# Editing a minibinder against a bacterial STAS/SEC14 domain

The target is a STAS/SEC14 domain-containing protein from a gammaproteobacterium. The site combines helical surface with neighboring loops and is approached by a helical, 88-residue minibinder. All structures and binding effects here are model predictions, so experiments could show something different.

Target sequence: MESFDTGKIHIEPKSDSCIHLSFYTDGEVKEQDIGQIRQYLLQAKGKVTCIVTRDGEYWLSASAQKMLFQQATERVTAVAYVDTNQHQQLLTYHASQTYLSGIHVKSCRTMEHAHHWLKRFGQQ

Starting binder: QSEDEILQKIFTLYLRIMMKVFEDNDEDQEKLKKKIRKIYKKMMKKPAGSKAMDYFFKKMYTNPEDFLKEFGDDDFDDLFDFDFDDDQ

Here is the predicted structure of the unmutated complex.
């Protein structure tokens, strides 16, 4: 799989089953943006794990959250967020209780911690 | 009260409960976690593109303390008893 950029989110394959999503926009992430991630993930042979980094001052619209809630379990087993402060940890907690409640979610301090935690899901 | 003012009170309640559950990290908070999910489900039944809802999520992601300063008040103690039962 090749890398892809939506104009708001950079998508980088880290392995056959692990994808890095850099949310780098300073603005609203809408359902159309989530749809582009879904289209990218259709190229994978099966479900993937994701590492998310919060590289911009972005937020998810209500419609983006609805699309994640309806569709994330189809293509994603687990998501590790790389969080550098308590506010980001709160946002990850919010996601884990709501629109990502159907998958495994963890707040990690580093990319290395995220990769390590996700290994448990990639060997299924 | 207008629909937008009611929604802003609900959003403020939601945010305060979320922050309390996160900060306290207490096993006995399962009732509050269930309430968070109930409120979220009702919020998400609204049509996509609600200006009030999108504004709330913008503030929640970028500056939740500004939202609480704008709409936060001691009157929210009454809202903690509010029941968002879906069976109604």
């Amino acid at each position: 799989m090749e890398s892809f950029d939506t104009g708001k989110i950079h998508i980088e394959p880290k392995s056959d089953s692990c994808i890095h999503l850099s949310f780098y926009t300073d603005g609203e992430v809408k359902e159309q943006d989530i749809g582009q991630i879904r289209q990218y993930l259709l190229q994978a042979k099966g479900k993937v794990t994701c590492i998310v980094t919060r590289d911009g001052e972005y937020w998810l619209s209500a419609s983006a959250q609805k699309m994640l809630f309806q569709q994330a379990t189809e293509r994603v087993t687990a998501v590790a967020y790389v969080d550098t402060n308590q506010h980001q940890q709160l946002l990850t907690y919010h996601a884990s209780q709501t629109y990502l409640s159907g998958i495994h979610v963890k707040s990690c301090r580093t990319m290395e911690h995220a990769h390590h935690w996700l290994k448990r899901f990639g060997q299924q | 009260q207008s629909e937008d003012e009611i929604l802003q009170k609900i959003f403020t309640l939601y945010l305060r409960i979320m922050m309390k559950v996160f900060e306290d990290n207490d096993e006995d908070q399962e009732k509050l976690k269930k309430k968070i999910r109930k409120i979220y489900k009702k919020m998400m039944k609204k049509p996509a593109g609600s200006k009030a809802m999108d504004y709330f999520f913008k503030k929640m992601y970028t500056n939740p303390e500004d939202f609480l300063k704008e709409f936060g008040d001691d009157d929210f103690d009454d809202l903690f008893d509010f029941d968002f039962d879906d069976d109604q």

On the target, one helical stretch presents A62, S63, Q65, K66 and F69, and another presents Q86, H87, Q89, L90, L91, Y93, H94 and Q97. Loops supply E28, Y58, W59, L60, T98 and Y99. The binder's first helix lies along target Q89 to H94, its second spans both stretches, and its third reaches from target W59 and A62 to H87 and H94. Each candidate is compared with the working design, the best so far, which is initially the starting binder.

## 1. M18Y/K58L

M18Y/K58L gives a large predicted loss. Binder M18, in helix 1, originally rests against target Y93 and H94, while binder K58, in helix 3, lies against target W59. The candidate cannot be placed reliably, leaving it unclear whether the bulkier ring or the loss of lysine is responsible.

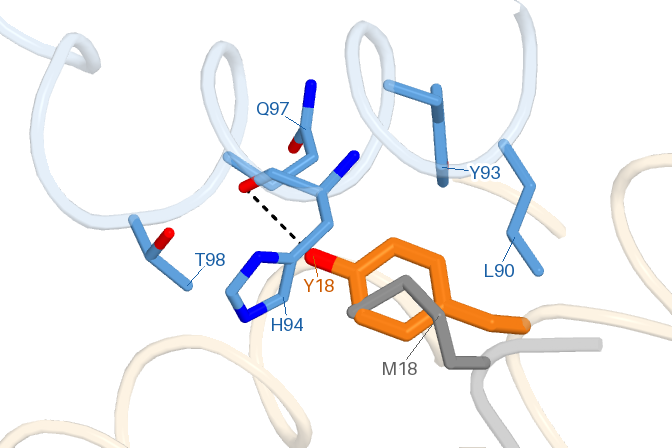
M18Y near target L90, Y93 and H94, with the old side chain gray, the new one orange and target residues blue. These views use one predicted model apiece and draw its polar contacts as dashes; only those that persist from model to model count as bonds in the text.

## 2. F22Y/Y40R

The calculation strongly disfavors F22Y/Y40R. In helix 1, binder Y22 gains a hydrogen bond to target Q89 but gives up phenylalanine's contacts with L90 and Y93. In helix 2, binder R40 retains only target T98, losing tyrosine's hydrogen bond to Q65 and its packing with H94 and Y99. Binder R37 also loses its bond to target Q97. Either edit could be costly, since both sacrifice aromatic packing.

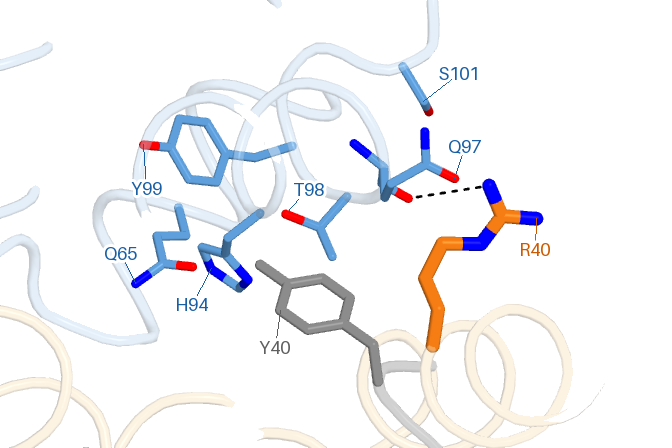
Y40R with target Q65, H94, T98 and Y99.

## 3. Y14H/K33S

With Y14H/K33S, the binder is much less likely to bind, by the model. Binder Y14, in helix 1, had both leaned on and hydrogen-bonded to target H94, whereas binder K33, in helix 2, only grazed target Y93 and Q97. This makes Y14H the likelier cause, but no dependable complex emerges to support the inference.

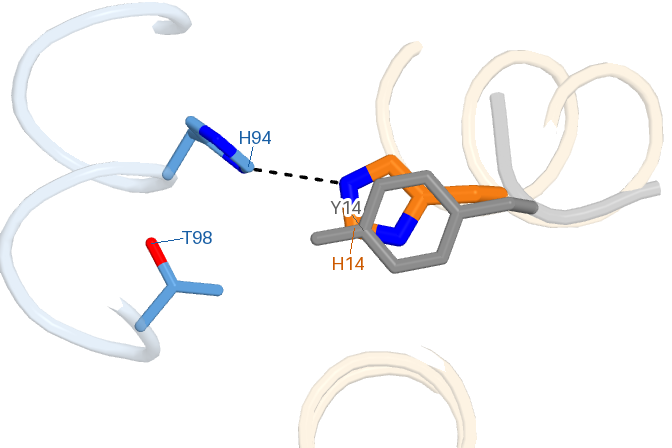
Y14H beside target H94 and T98.

## 4. Y61I

Y61I is a far poorer predicted binder. Binder Y61, in helix 3, nestles among target Y58, W59, L60 and L91 and hydrogen-bonds to Y99, while its backbone bonds to H87. Isoleucine adds contact with target E57 but loses L60 and both hydrogen bonds. Its short, branched side chain may fit this recess badly.

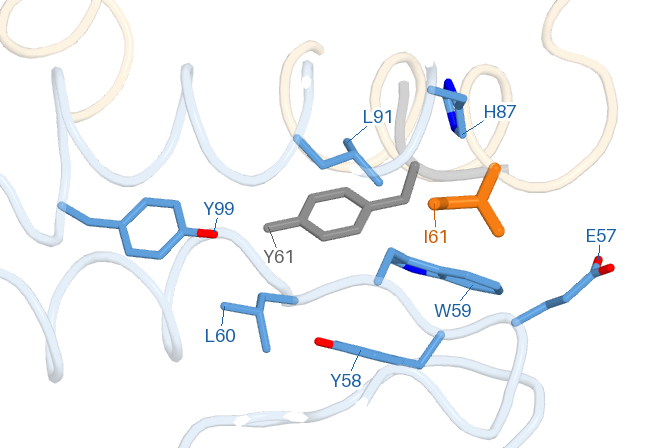
Y61I among target Y58, W59, L60, H87, L91 and Y99.

## 5. M18L

M18L yields a predicted gain. Leucine keeps methionine's contacts with target Y93 and H94 and adds L90, while binder K41 comes against target F69 and binder M44 leaves target A62. A compact hydrophobic side chain plausibly fills this patch more snugly. The candidate becomes the working design.

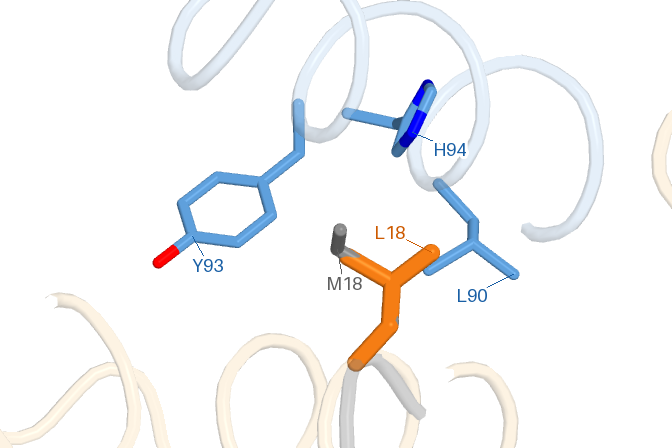
M18L against target L90, Y93 and H94.

## 6. F57M

F57M produces a large predicted loss. Binder F57, in helix 3, covers target A62 and Q65. Methionine keeps Q65 but trades A62 for W59, and binder Y61 loses its contact with target L60 and its bond to Y99. Despite new contacts elsewhere, a flexible chain appears to be a poor substitute for the broad ring.

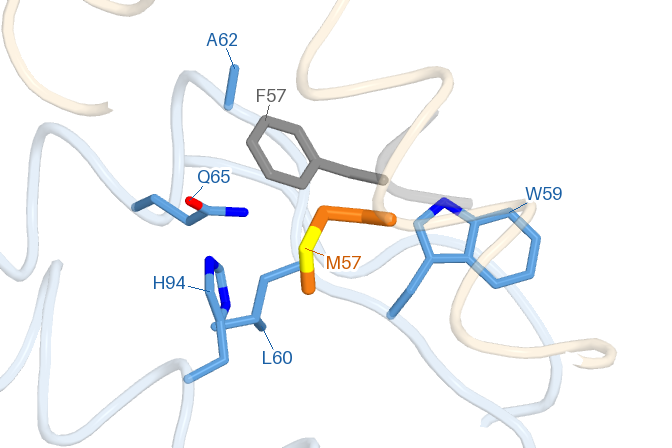
F57M near target W59, A62 and Q65.

## 7. F57H

F57H is heavily disfavored by the calculation. Histidine preserves the contacts with target A62 and Q65 and adds hydrogen bonds to Q65 and the L60 backbone, yet binder Y61 loses its packing with target Y58 and L60. The new bonds may not repay the cost of burying a smaller, polar ring where phenylalanine sat.

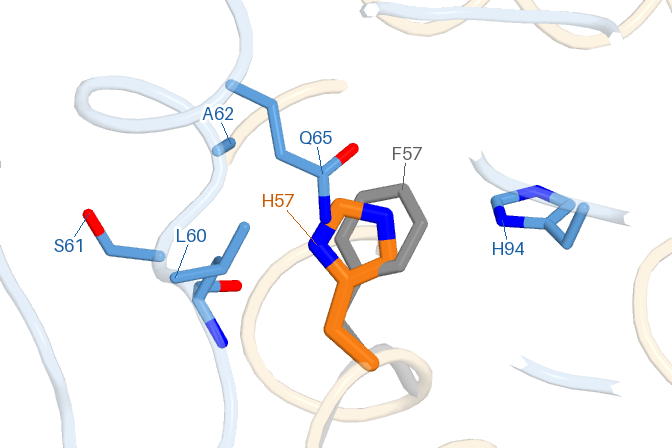
F57H with target L60, A62 and Q65.

## 8. K58T/Y61W

K58T/Y61W makes a poorer predicted binder. Binder T58 stays against target W59 and adds a hydrogen bond to it. Binder W61 keeps most of tyrosine's neighbors and reaches target Q65, but loses Y58 and the hydrogen bond to Y99. Binder M53 and T62 also lose contacts, perhaps because the larger ring shifts helix 3, although the edits cannot be separated.

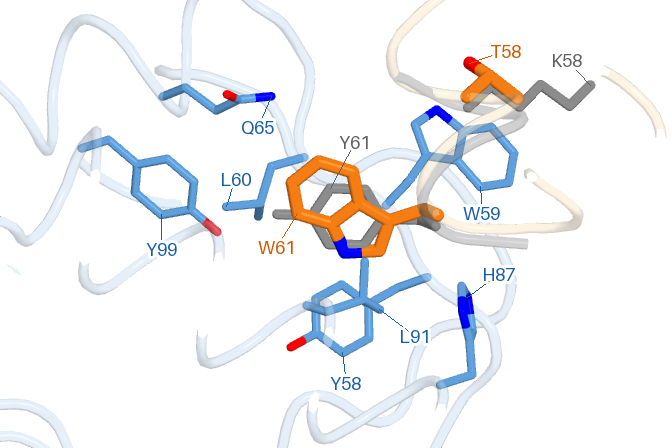
Y61W and K58T around target W59, L60, Q65 and Y99.

## 9. Y40M/D54M

For Y40M/D54M, the predicted loss is large. In the working design, binder Y40 bonds to target Q65 and touches F69, H94, T98 and Y99, while binder D54, in helix 3, sits near the like-charged target E28. Removing that repulsion might help, but methionine at 40 has neither ring nor hydroxyl. The candidate's placement is too uncertain to apportion the effects.

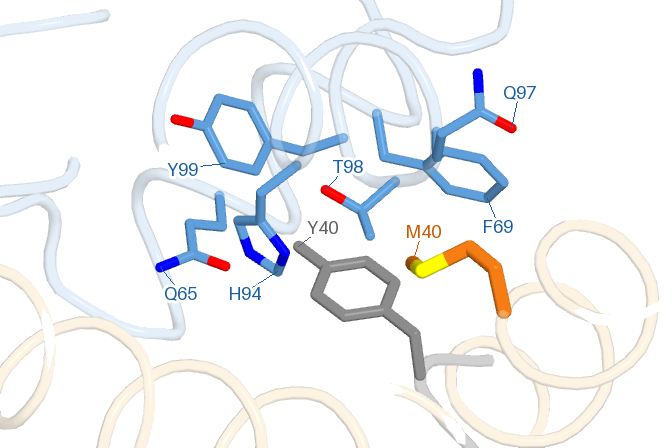
Y40M among target Q65, F69, H94, T98 and Y99.

## 10. K58Q/Y61L

By the model, K58Q/Y61L is far less likely to bind. Binder Q58 still meets target W59, but binder L61 keeps only the backbone bond to target H87, losing all of tyrosine's side-chain contacts. Binder M60 also leaves target H94. Together with Y61I, this suggests that hydrophobicity alone is insufficient at 61, though K58Q may contribute.

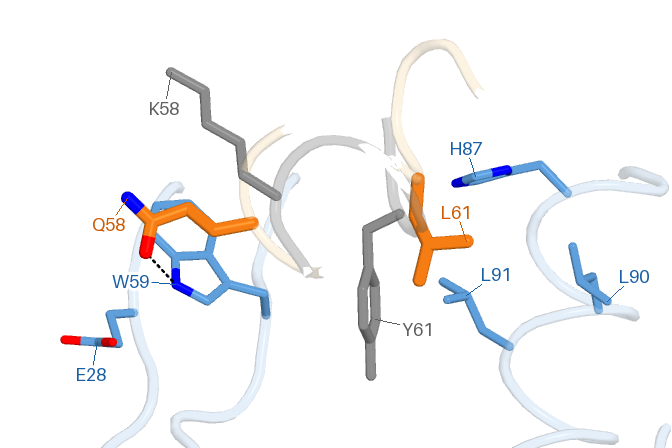
Y61L and K58Q near target W59, H87 and L91, with the old binder laid onto the new pose.

## 11. L18Q/Y61F

The calculation disfavors L18Q/Y61F. Binder Q18 retains target H94 but loses L90 and Y93. Binder F61 preserves tyrosine's packing and backbone bond but has no hydroxyl for target Y99. The loss could reflect a polar residue on the hydrophobic patch at 18, the missing hydroxyl, or both.

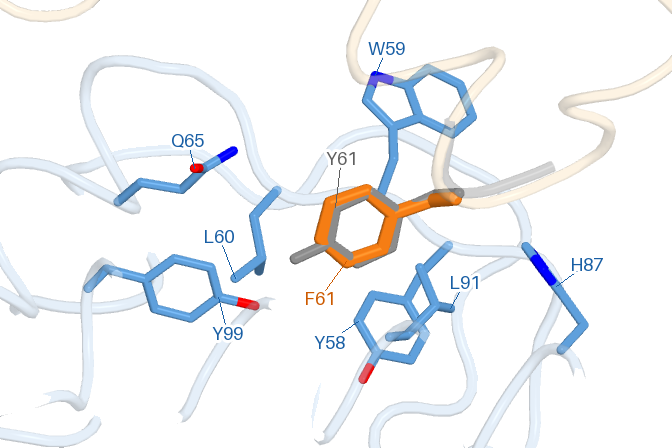
Y61F among target Y58, W59, L60, L91 and Y99.

## 12. G49D/Y61Q

G49D/Y61Q is favored by the calculation. Binder position 49, in a loop, makes no persistent target contact before or after. Binder Q61 gives up target Y58 and the Y99 bond, but keeps W59, L60, L91 and the backbone bond to H87, and newly hydrogen-bonds to the L60 backbone. Binder F22 also reaches target Q86.

A slender chain ending in an amide may suit a recess with nonpolar walls and an accessible backbone, although a contribution from D49 cannot be excluded. Both edits enter the working design.

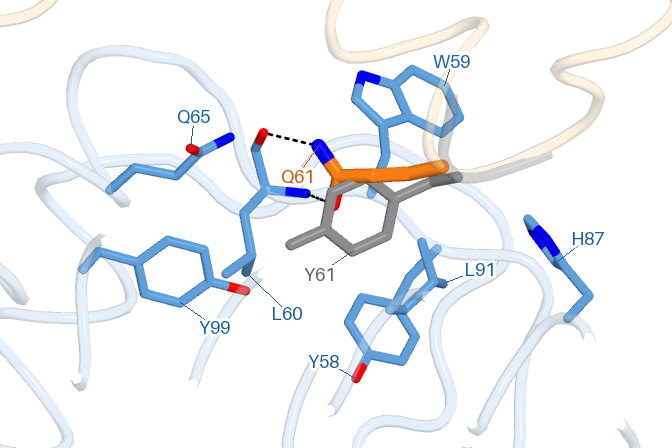
Y61Q with target W59, L60, H87 and L91.

## 13. T62M

T62M brings a large predicted loss. Binder T62, in helix 3, sits against target W59. The longer methionine may crowd that ring, but this is tentative because the model finds no convincing arrangement for the complex.

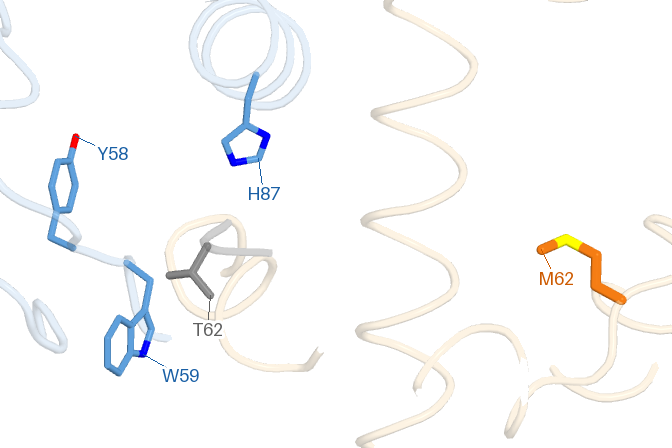
T62M near target Y58, W59 and H87, with the variant laid onto the earlier design's pose.

## 14. E65F

E65F is a much poorer predicted binder. Neither side chain at this helix 4 position consistently touches the target. Elsewhere, some contacts form while others disappear, including binder Y40 with target F69 and binder T62 with target W59. These shifts do not clearly explain the size of the loss.

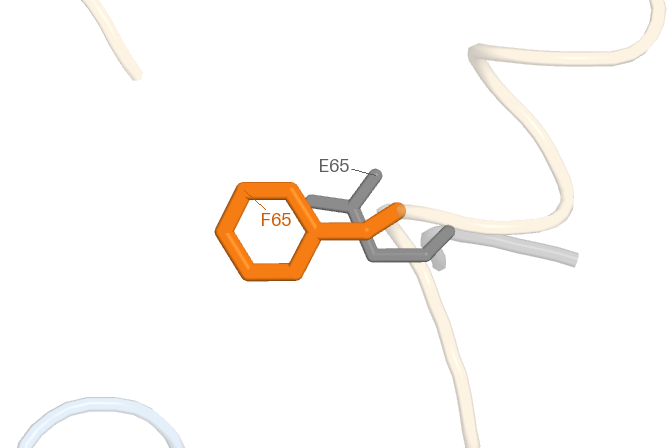
E65F, with no target residue close enough to be drawn.

## 15. Y14M

Y14M leaves the binder less likely to bind, by the model. Methionine makes no lasting contact in place of tyrosine's packing and hydrogen bond with target H94, and binder Y40 loses H94 as well. This single edit suggests that the tyrosine helps organize the interface around that histidine.

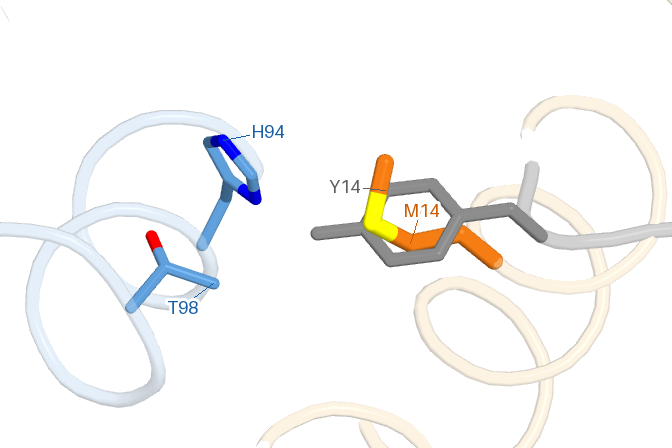
Y14M beside target H94 and T98.

## 16. Y40H/Q61I

The calculation strongly disfavors Y40H/Q61I. Histidine shortens the binder side chain that spanned target Q65 to Y99, and isoleucine removes the amide that bonded to the target L60 backbone. Both changes could matter, but the candidate has no trustworthy placement from which to judge.

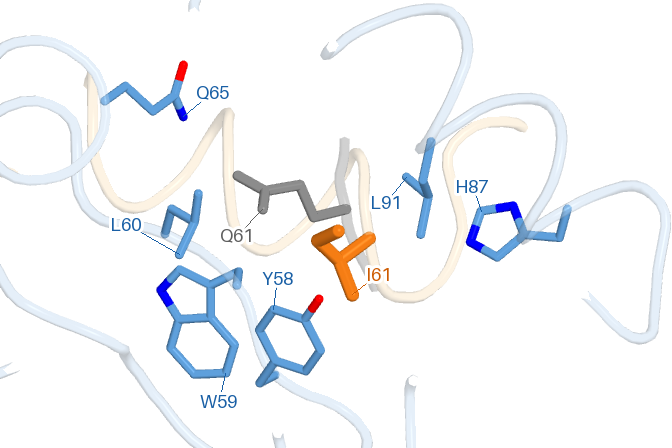
Q61I among target W59, L60, H87 and L91.

## 17. Y14M/F57M

Y14M/F57M results in a large predicted loss. Binder M14 only brushes target H94, without tyrosine's hydrogen bond, and binder L18 loses target L90. Binder M57 still touches target A62 and Q65, as phenylalanine did. Each edit was disfavored alone, and keeping the same neighbors need not mean an equally good fit.

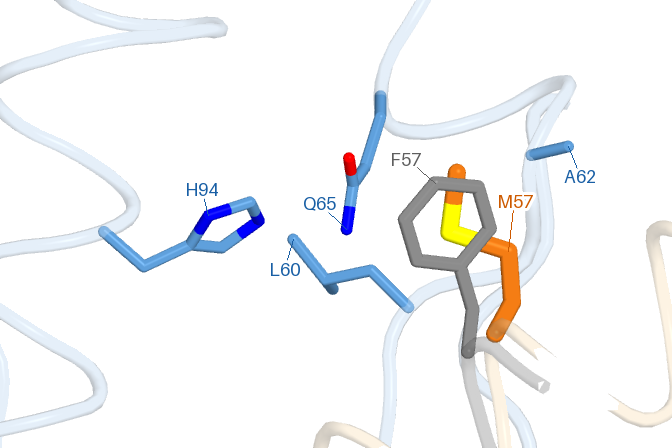
F57M with target L60, A62 and Q65.

## 18. D86F

D86F leaves predicted binding essentially unchanged. Binder position 86 lies in the C-terminal tail, where neither aspartate nor phenylalanine engages the target steadily, which probably explains the tolerance. The edit is not carried forward.

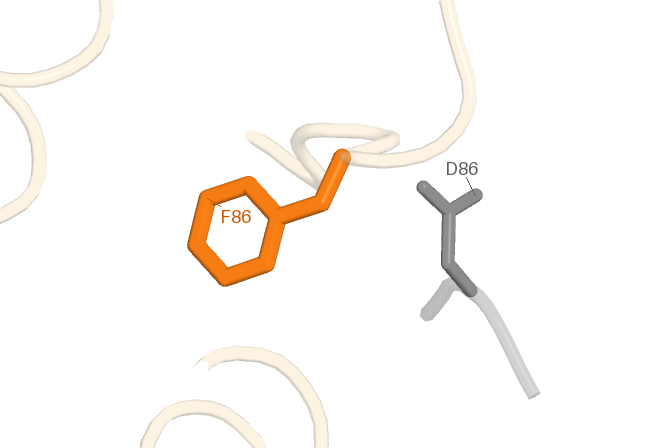
D86F, with the old binder laid onto the new pose and no target residue close enough to be drawn.

## 19. V21L

V21L is about neutral in the calculation. Like valine, leucine at this helix 1 position rests on target Y93, though binder Y40 loses contact with target H94. The extra carbon finds no new partner, and the working design keeps valine.

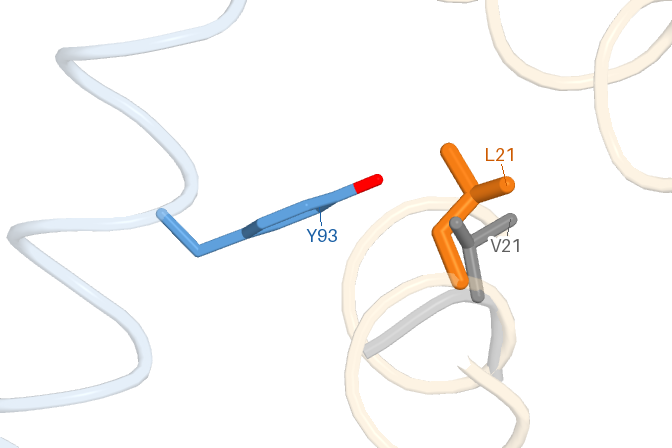
V21L against target Y93.

## The final design

The best design overall is candidate 12, carrying M18L/G49D/Y61Q. It is a far better predicted binder than the start, and its interface is modelled with confidence.

Final binder: QSEDEILQKIFTLYLRILMKVFEDNDEDQEKLKKKIRKIYKKMMKKPADSKAMDYFFKKMQTNPEDFLKEFGDDDFDDLFDFDFDDDQ

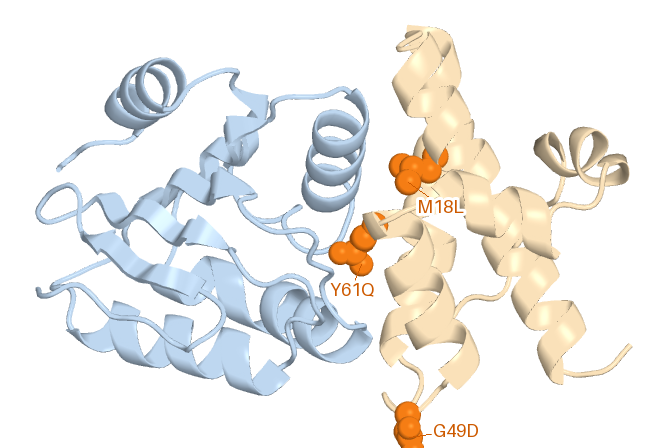
The whole final complex, with the target pale blue, the binder pale orange and side chains that differ from the start as orange spheres.

## What the predictions favor at this site

Along target L90, Y93 and H94, the predictions favor a largely hydrophobic binder face: tyrosine at 14 to bond with H94, leucine at 18, valine or leucine at 21, and the retained phenylalanine at 22. Binder Y40 bridges the two target helices, bonding to Q65, while binder R37 bonds to target Q97. Every candidate replacing Y40 fares much worse, although each carries a second edit.

Around target W59 to Q65, the predictions favor phenylalanine at binder position 57 and a small threonine at 62. At 61, the best design has glutamine, which combines packing with a hydrogen bond to the target backbone and was tested only alongside G49D.

The calculations argue against methionine at binder positions 14, 57 or 62, histidine at 57, and branched aliphatic residues at 61. An added hydrogen bond does not guarantee a predicted gain, and even a position without target contacts, such as binder E65, can be costly to change.